Reading a minibinder interface on a lipoate–protein ligase

How can a helix hold on to a surface made largely of loops? The site on this target, a lipoate–protein ligase from the TACK group of archaea, mixed aromatic rings and a methionine with exposed backbone and charged side chains. A binder had to cover the greasy parts while leaving the polar groups with partners or water.

Target sequence: MRTEGQHKARKGLIKVSVDEEGGIIQKAVISGDFFLYPEDSLWFLEKELVGMKLIREELLAKVNDFYKEMGIFSPGVTPEDFVEALLKAA

The starting binder had 87 residues: SYEEMAIASLIFGLEQVKELAEKKVGKEEAEEYGYLLDMAEELGKKNKEGRQKVNELMQELMSLDDPTKEDVRNFFKELADILEEFQ

Here is the predicted structure of the unmutated complex.
Amino acid sequence: MRTEGQHKARKGLIKVSVDEEGGIIQKAVISGDFFLYPEDSLWFLEKELVGMKLIREELLAKVNDFYKEMGIFSPGVTPEDFVEALLKAA
Amino acid sequence: SYEEMAIASLIFGLEQVKELAEKKVGKEEAEEYGYLLDMAEELGKKNKEGRQKVNELMQELMSLDDPTKEDVRNFFKELADILEEFQ
């Protein structure tokens, strides 16, 4: 089942398309209008989300780890903003 | 590699902080902080935990809508604390 969602961060708009089955992410596509460096890092996050449950705390832990491992620089956009977009899409 | 991307991101963030500092506290005062930025880059290249703490601090500063002179000065005080922790 494929759904879409949007979330307005303080300095941008996050758009997410989620394909899920039984509350498990099969595919996620993140787009929108926000600054995030390194830009190519988003495809790694999309891949890491596959297989995860649509549960706020688990998603937040994943995105936080992604931020720390990749050294993400995203003024006005936070891990919680991505989690909100994911949950709104689901 | 992930580490190479993380180091590039660190360097990019430090350049953004330097530009912000010059705008808010002026070039003369910003130059006084230059050694801290140099030390932060060296720490981030050698120590992943230190890099992560510097990145978090930069993210907080650069996420503010309109950082003040005081916000910039507090950033460098906290940066010095991080650098001392990893001596």

Its first helix lay against the target's Phe35, Tyr37, Pro38, Phe44, Met70 and Phe73, while its third ran along the stretch from Lys68 to Val77. A script chose swaps, and each trial was made on the best design so far, called the working design. All structures and effects on binding were computed rather than measured.

Trial 1. A8L enlarged the binder's Ala8, in the first helix, which only grazed the target's Tyr37. The predicted hold on the target was neither tighter nor looser. Leucine made no better contact with the ring, so its extra carbons probably added little buried surface. The swap was dropped.

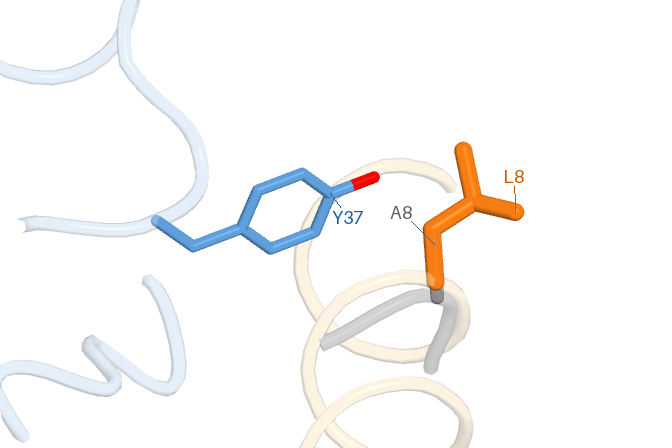
A8L beside the target's Tyr37, with the old side chain gray, the new one orange and target residues blue. Each close-up shows one of several predicted models, with close polar atoms joined by dashes; some don't hold up in repeat predictions, and the text doesn't count them.

Trial 2. A6S/N55V changed the binder's Ala6, which rested on the target's Met70, and its third-helix Asn55, which brushed the target's Gly71. Carrying both, the binder was essentially unchanged in predicted binding. Ser6 only skimmed Glu69, Met70 and Gly71, while Val55 settled against Gly71. A loss and a gain may have cancelled, or neither mattered much. Neither swap was kept.

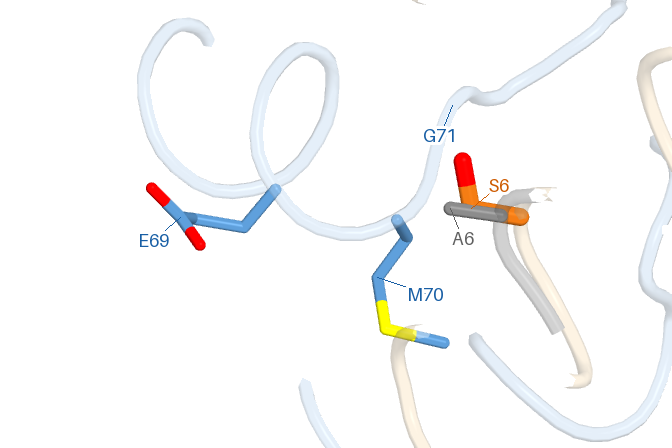
A6S with the target's Glu69, Met70 and Gly71.

Trial 3. G13V added a side chain at the binder's Gly13, a first-helix residue that scarcely reached the target's Phe73. Predicted binding went up, and this became the working design. Val13 packed against the ring, plausibly filling space that glycine had left empty. Elsewhere, the binder's Tyr2 gained a hydrogen bond to the target's Glu48, and its Asp65 a salt bridge to the target's Lys11.

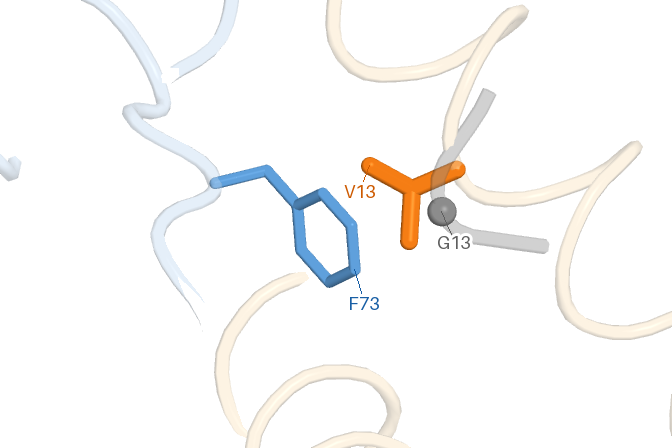
G13V with the target's Phe73.

Trial 4. Y2I replaced the binder's Tyr2, which lay against the target's Phe44, Phe66 and Met70 and hydrogen-bonded to Glu48. The swap was modelled as neutral and was not kept. Ile2 retained Phe44 and Met70 but lost the other two partners, and the distant bridge to the target's Lys11 disappeared. Those lost contacts apparently counted for little.

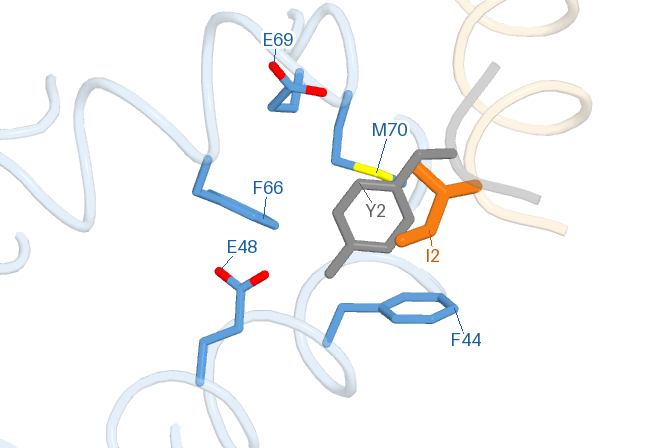
Y2I with the target's Phe44, Glu48, Phe66, Glu69 and Met70.

Trial 5. S9P altered the binder's Ser9, in the first helix, which sat against the target's Tyr37 and Pro38 and hydrogen-bonded to the backbone of Gly71. The S9P form was predicted to grip less tightly and was discarded. Pro9 kept the packing but lost the bond, and the binder's Phe12 slipped off the target's Phe35. Proline has no hydroxyl and also interrupts a helix's backbone hydrogen bonding; either could have hurt.

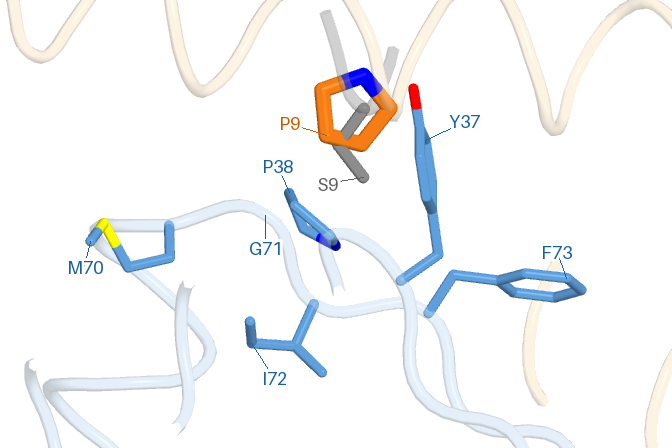
S9P with the target's Tyr37, Pro38 and Gly71.

Trial 6. Q59N shortened the binder's Gln59, in the third helix, which in the working design only lightly touched the target's Ile72, Phe73 and Ser74. Judged against that design, it conferred no real change in predicted binding, and glutamine stayed. Asn59 still grazed Ile72 and Phe73. With so little contact beforehand, there was probably little to lose.

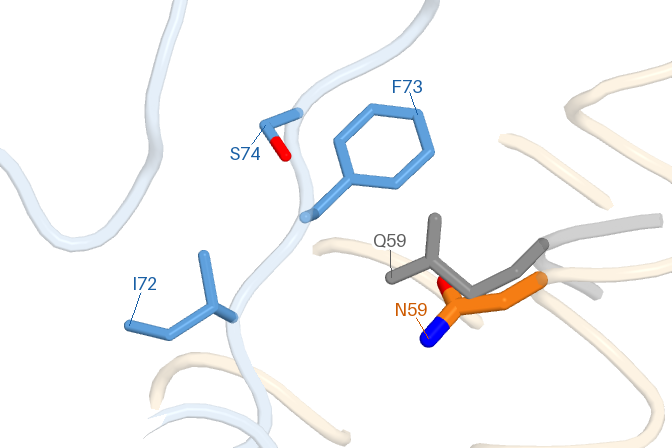
Q59N with the target's Ile72, Phe73 and Ser74.

Trial 7. S9V returned to the binder's Ser9, with its packing on the target's Tyr37 and Pro38 and its bond to Gly71. The computed hold was looser, so serine stayed. Val9 preserved the packing but could not make the hydrogen bond. Since valine leaves the helix backbone intact, the result pointed toward the missing hydroxyl, though its branched bulk may also have mattered.

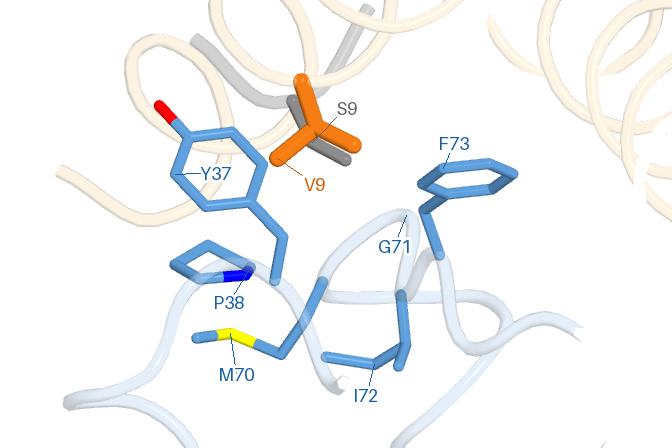
S9V with the target's Tyr37, Pro38 and Gly71.

Trial 8. A6P/F12W changed the binder's Ala6, on the target's Met70, and its Phe12, a first-helix residue nestled against the target's Phe35, Tyr37 and Phe73. With this pair, the binder was impaired in predicted binding, and both were dropped. Each new residue kept its predecessor's partners, while the binder's Tyr2 lost its bond to the target's Glu48. Proline may have strained the helix, or tryptophan fitted less well; the trial could not separate them.

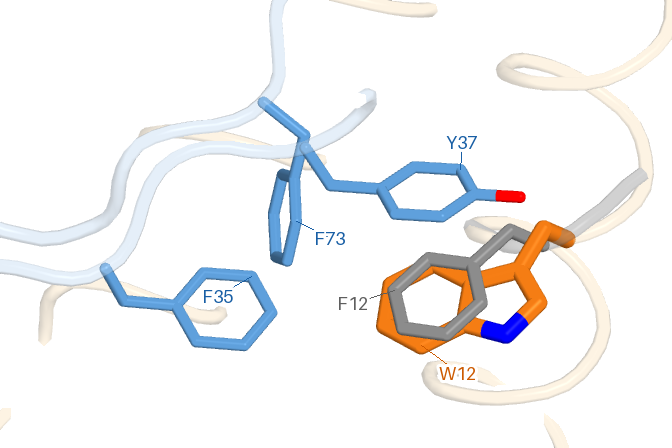
F12W with the target's Phe35, Tyr37 and Phe73.

Trial 9. S9H put an imidazole ring where the binder's Ser9 met the target's Tyr37, Pro38 and Gly71. Predicted binding went down sharply, and the swap was rejected. No reliable placement of the binder emerged, so there were no new contacts to inspect. Histidine can donate a hydrogen bond, but it probably needed more room than this spot offered.

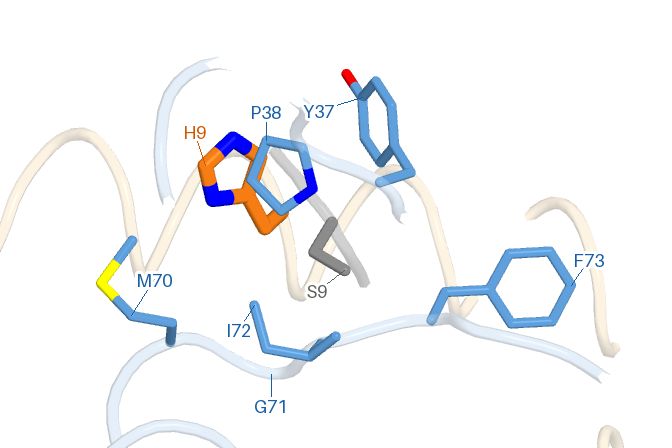
S9H with the target's Tyr37, Pro38 and Gly71.

Trial 10. A6Y/K48H replaced the binder's Ala6, against the target's Met70, and its third-helix Lys48, which formed a salt bridge with the target's Glu69. Together they were a large setback for predicted binding and were discarded. The complex could not be modelled with confidence. Tyrosine may have crowded Met70, and histidine, shorter and mostly uncharged, would be a poor substitute in the bridge, but neither could be blamed alone.

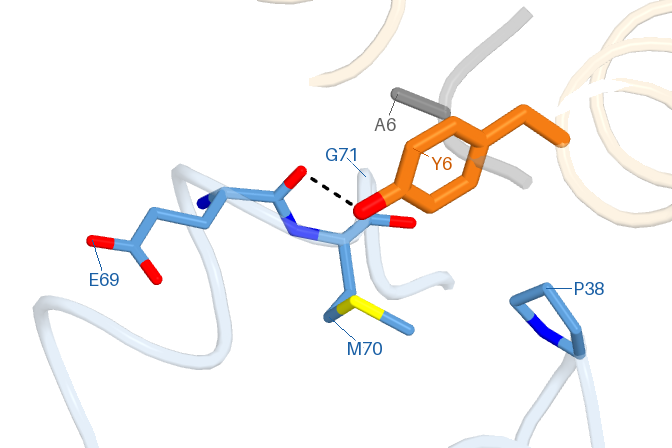
A6Y with the target's Pro38, Glu69, Met70 and Gly71.

Trial 11. F12R exchanged the binder's Phe12, in contact with the target's Phe35, Tyr37 and Phe73, for arginine. This form was predicted to grip far less tightly, and phenylalanine stayed. No dependable bound arrangement was found. Arginine can stack on rings, but here it probably gave up a close nonpolar fit and brought a charge that was costly to strip of water.

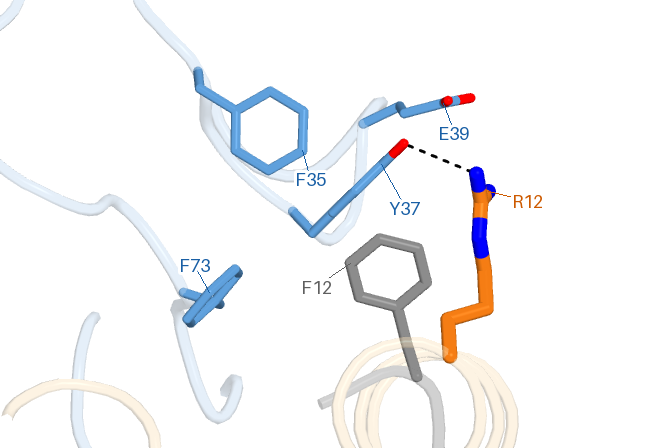
F12R with the target's Phe35, Tyr37, Glu39 and Phe73.

Trial 12. Y2E/A8M changed the binder's Tyr2, which touched the target's Phe44, Phe66, Met70 and Glu48, and its Ala8, at the fringe of Tyr37. The pair made no appreciable difference to computed binding and was not kept. Glu2 still lay on Phe44 and Met70, though near the like charges of Glu48 and Glu69, and Met8 hardly reached Tyr37. Other contacts came and went, including a lost salt bridge to Glu69. Both positions seemed forgiving, perhaps because they were partly exposed to water.

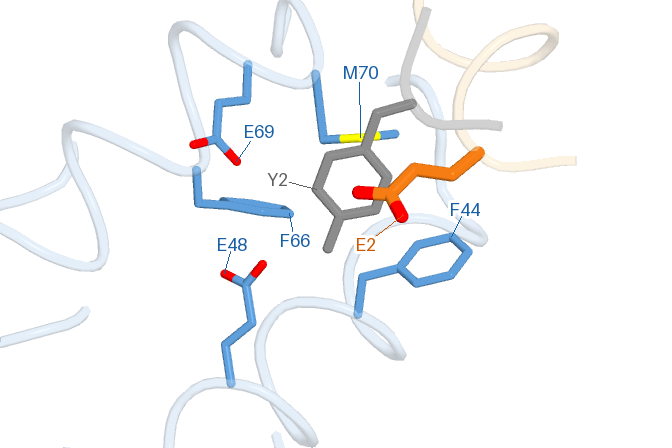
Y2E with the target's Phe44, Glu48, Phe66, Glu69 and Met70.

Trial 13. S9R/N55K placed positive charges at the binder's Ser9, bonded to the target's Gly71, and its Asn55, which just reached that same glycine. The predicted hold was much looser, and both were rejected. The binder's position was too uncertain to show contacts. Given the histidine result, arginine at position 9 was the likelier culprit, but the lysine's share remained unknown.

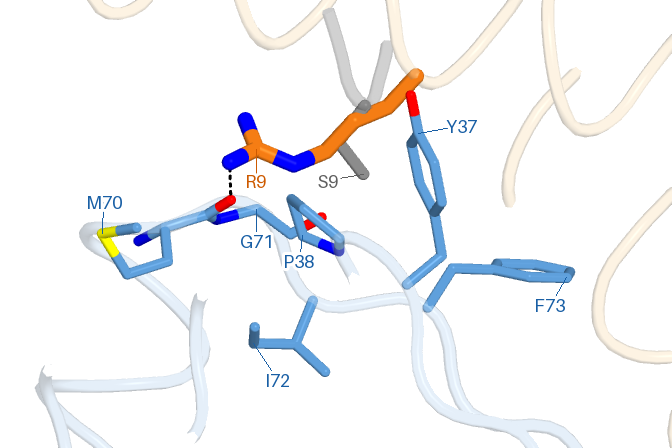
S9R with the target's Tyr37, Pro38 and Gly71.

Trial 14. A6W put the largest side chain in place of the binder's Ala6, which sat on the target's Met70. Carrying it, the binder was severely impaired in predicted binding, so alanine stayed. No convincing complex formed in the model. This swap isolated position 6, and suggested that the helix passed too close to the target there to admit a large ring.

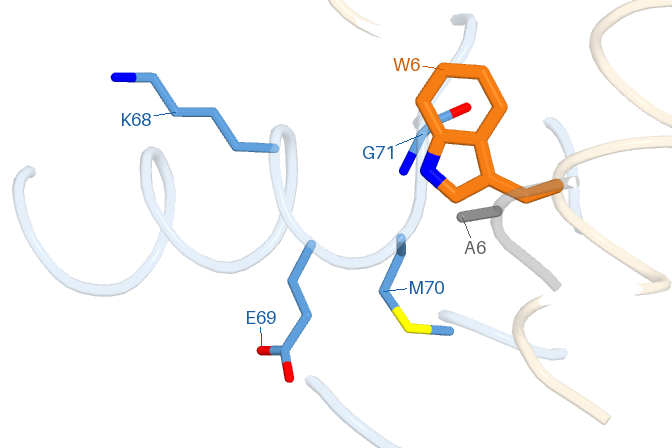
A6W with the target's Lys68, Glu69, Met70 and Gly71.

Trial 15. A6L/F12D altered the binder's Ala6, on the target's Met70, and its Phe12, among the target's Phe35, Tyr37 and Phe73. Predicted binding fell steeply, and neither swap survived. The bound geometry was left unresolved. Crowding by leucine and an aspartate charge among aromatic rings both fitted earlier results, and either might have sufficed.

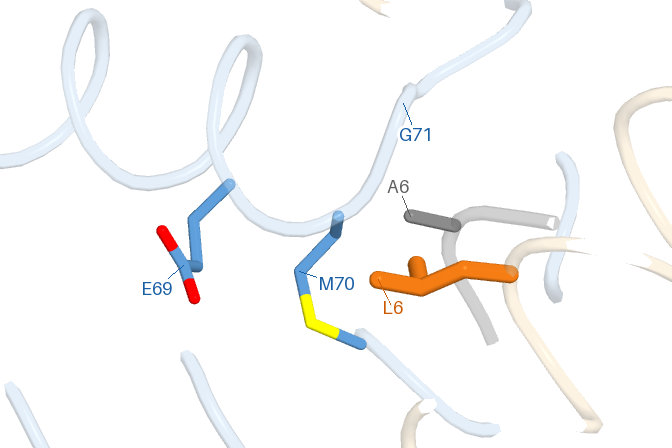
A6L with the target's Glu69, Met70 and Gly71.

Trial 16. N55M replaced the binder's Asn55, which made only glancing contact with the target's Gly71. The swap was an improvement for predicted binding and joined the working design. Met55 packed on Gly71, and the binder's Ser63 gained a hydrogen bond to the backbone of the target's Gly76. Glycine leaves its backbone open to a nonpolar cover. Valine had also packed there without a net gain, so methionine's reach and flexibility may have mattered, although valine was tried only alongside A6S.

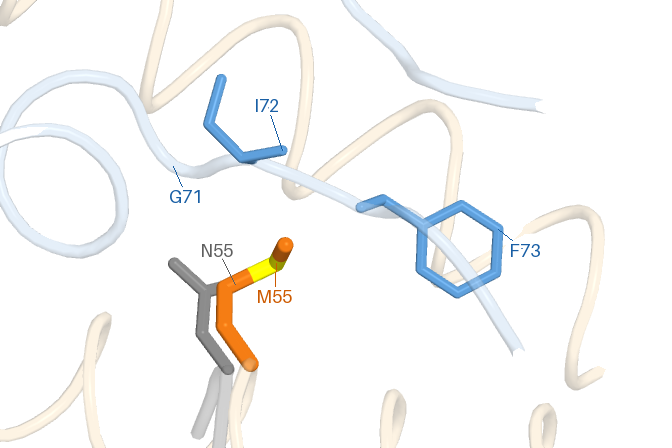
N55M with the target's Gly71, Ile72 and Phe73.

Trial 17. S9Y substituted tyrosine for the binder's Ser9, still lying on the target's Tyr37 and Pro38 and bonded to Gly71. The S9Y form was expected to grip much more weakly and was set aside. It yielded no trustworthy bound structure. Tyrosine carries a hydroxyl too, but at the end of a rigid ring that was probably too large for the space.

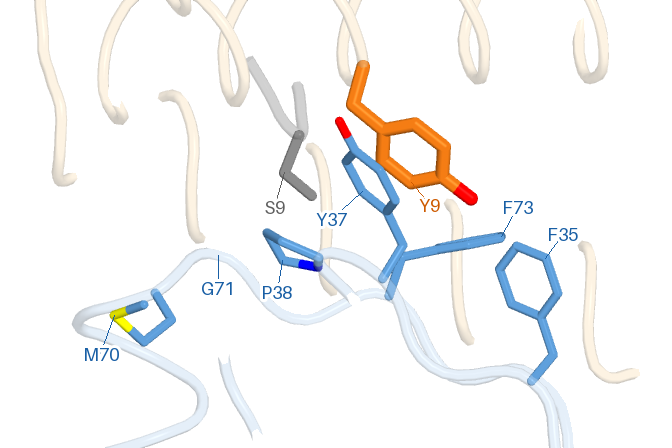
S9Y with the target's Phe35, Tyr37, Pro38 and Gly71.

Trial 18. M5Y changed the binder's Met5, a first-helix residue packed against the target's Pro38, Phe44 and Met70. Judged against the working design, it conferred improved predicted binding and was carried forward. Tyr5 had the same three partners, and the binder's Tyr2 added contact with the target's Glu69. The partners alone did not explain the gain; perhaps a flat, stiff ring covered them better than a flexible chain.

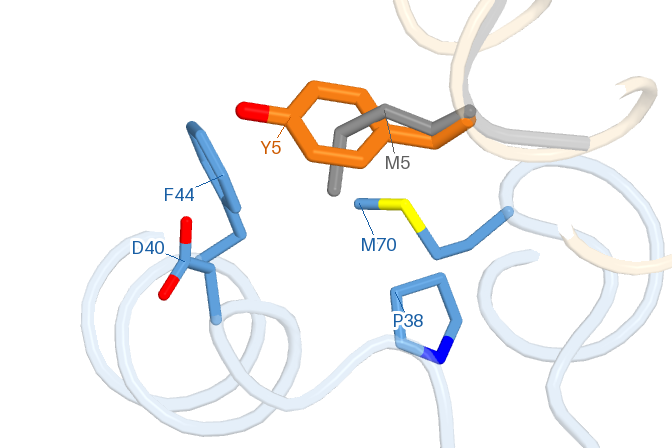
M5Y with the target's Pro38, Asp40, Phe44 and Met70.

Trial 19. E49D/Q52H changed two third-helix residues of the binder: Glu49, which had no lasting contact with the target, and Gln52, which lay on the target's Lys68 and hydrogen-bonded to its backbone. The predicted hold was tighter, and both were kept. Asp49 formed a salt bridge with Lys68, while His52 packed against it without the backbone bond. The binder's Lys48 also gained packing on the target's Lys68 and Glu69. Better pairing around Lys68 was a plausible cause, but neither swap was tested alone.

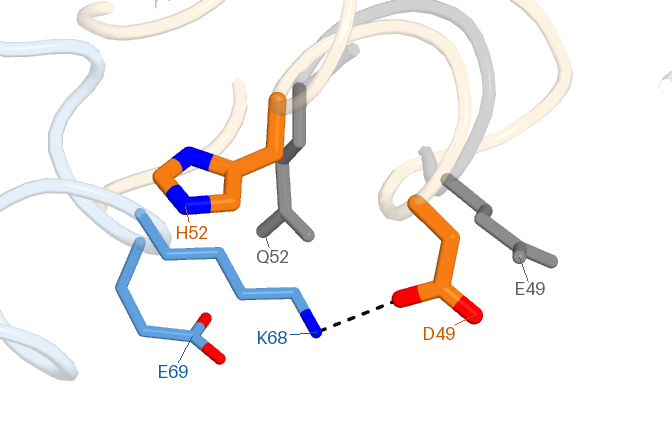
E49D/Q52H with the target's Lys68 and Glu69.

The best design overall carried M5Y/G13V/E49D/Q52H/N55M. It was predicted to bind far better than the starting binder, with a confidently modelled interface.

Final sequence: SYEEYAIASLIFVLEQVKELAEKKVGKEEAEEYGYLLDMAEELGKKNKDGRHKVMELMQELMSLDDPTKEDVRNFFKELADILEEFQ

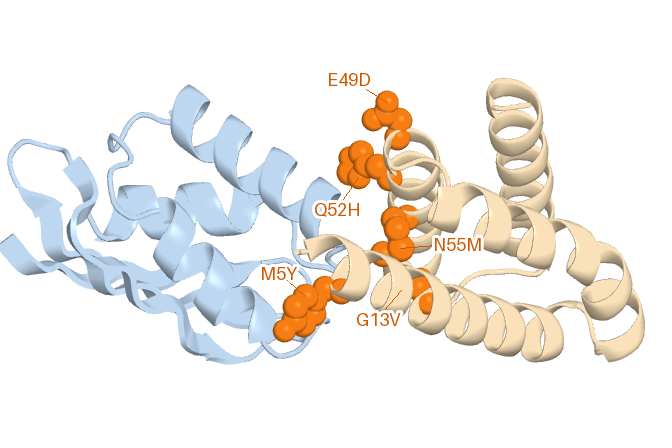
The whole final complex, with the target pale blue, the binder pale orange and side chains that differ from the start as orange spheres.

For this target, the predictions favored a first helix with small residues at its closest approach and larger nonpolar ones on either side. Binder position 9 needed serine, apparently for both its size and its bond to the target's Gly71, and position 6 suited alanine against Met70. Tyrosine at 5 covered the target's Pro38, Phe44 and Met70, phenylalanine at 12 met its aromatic cluster, and valine at 13 added packing on Phe73.

On the third helix, the predictions favored methionine at 55 over the target's Gly71, and aspartate at 49 together with histidine at 52 around Lys68. Binder positions 2, 8 and 59 tolerated the changes tried but offered no gain. The things to avoid were any of the tested replacements for Ser9, bulk at position 6, and charge in place of Phe12.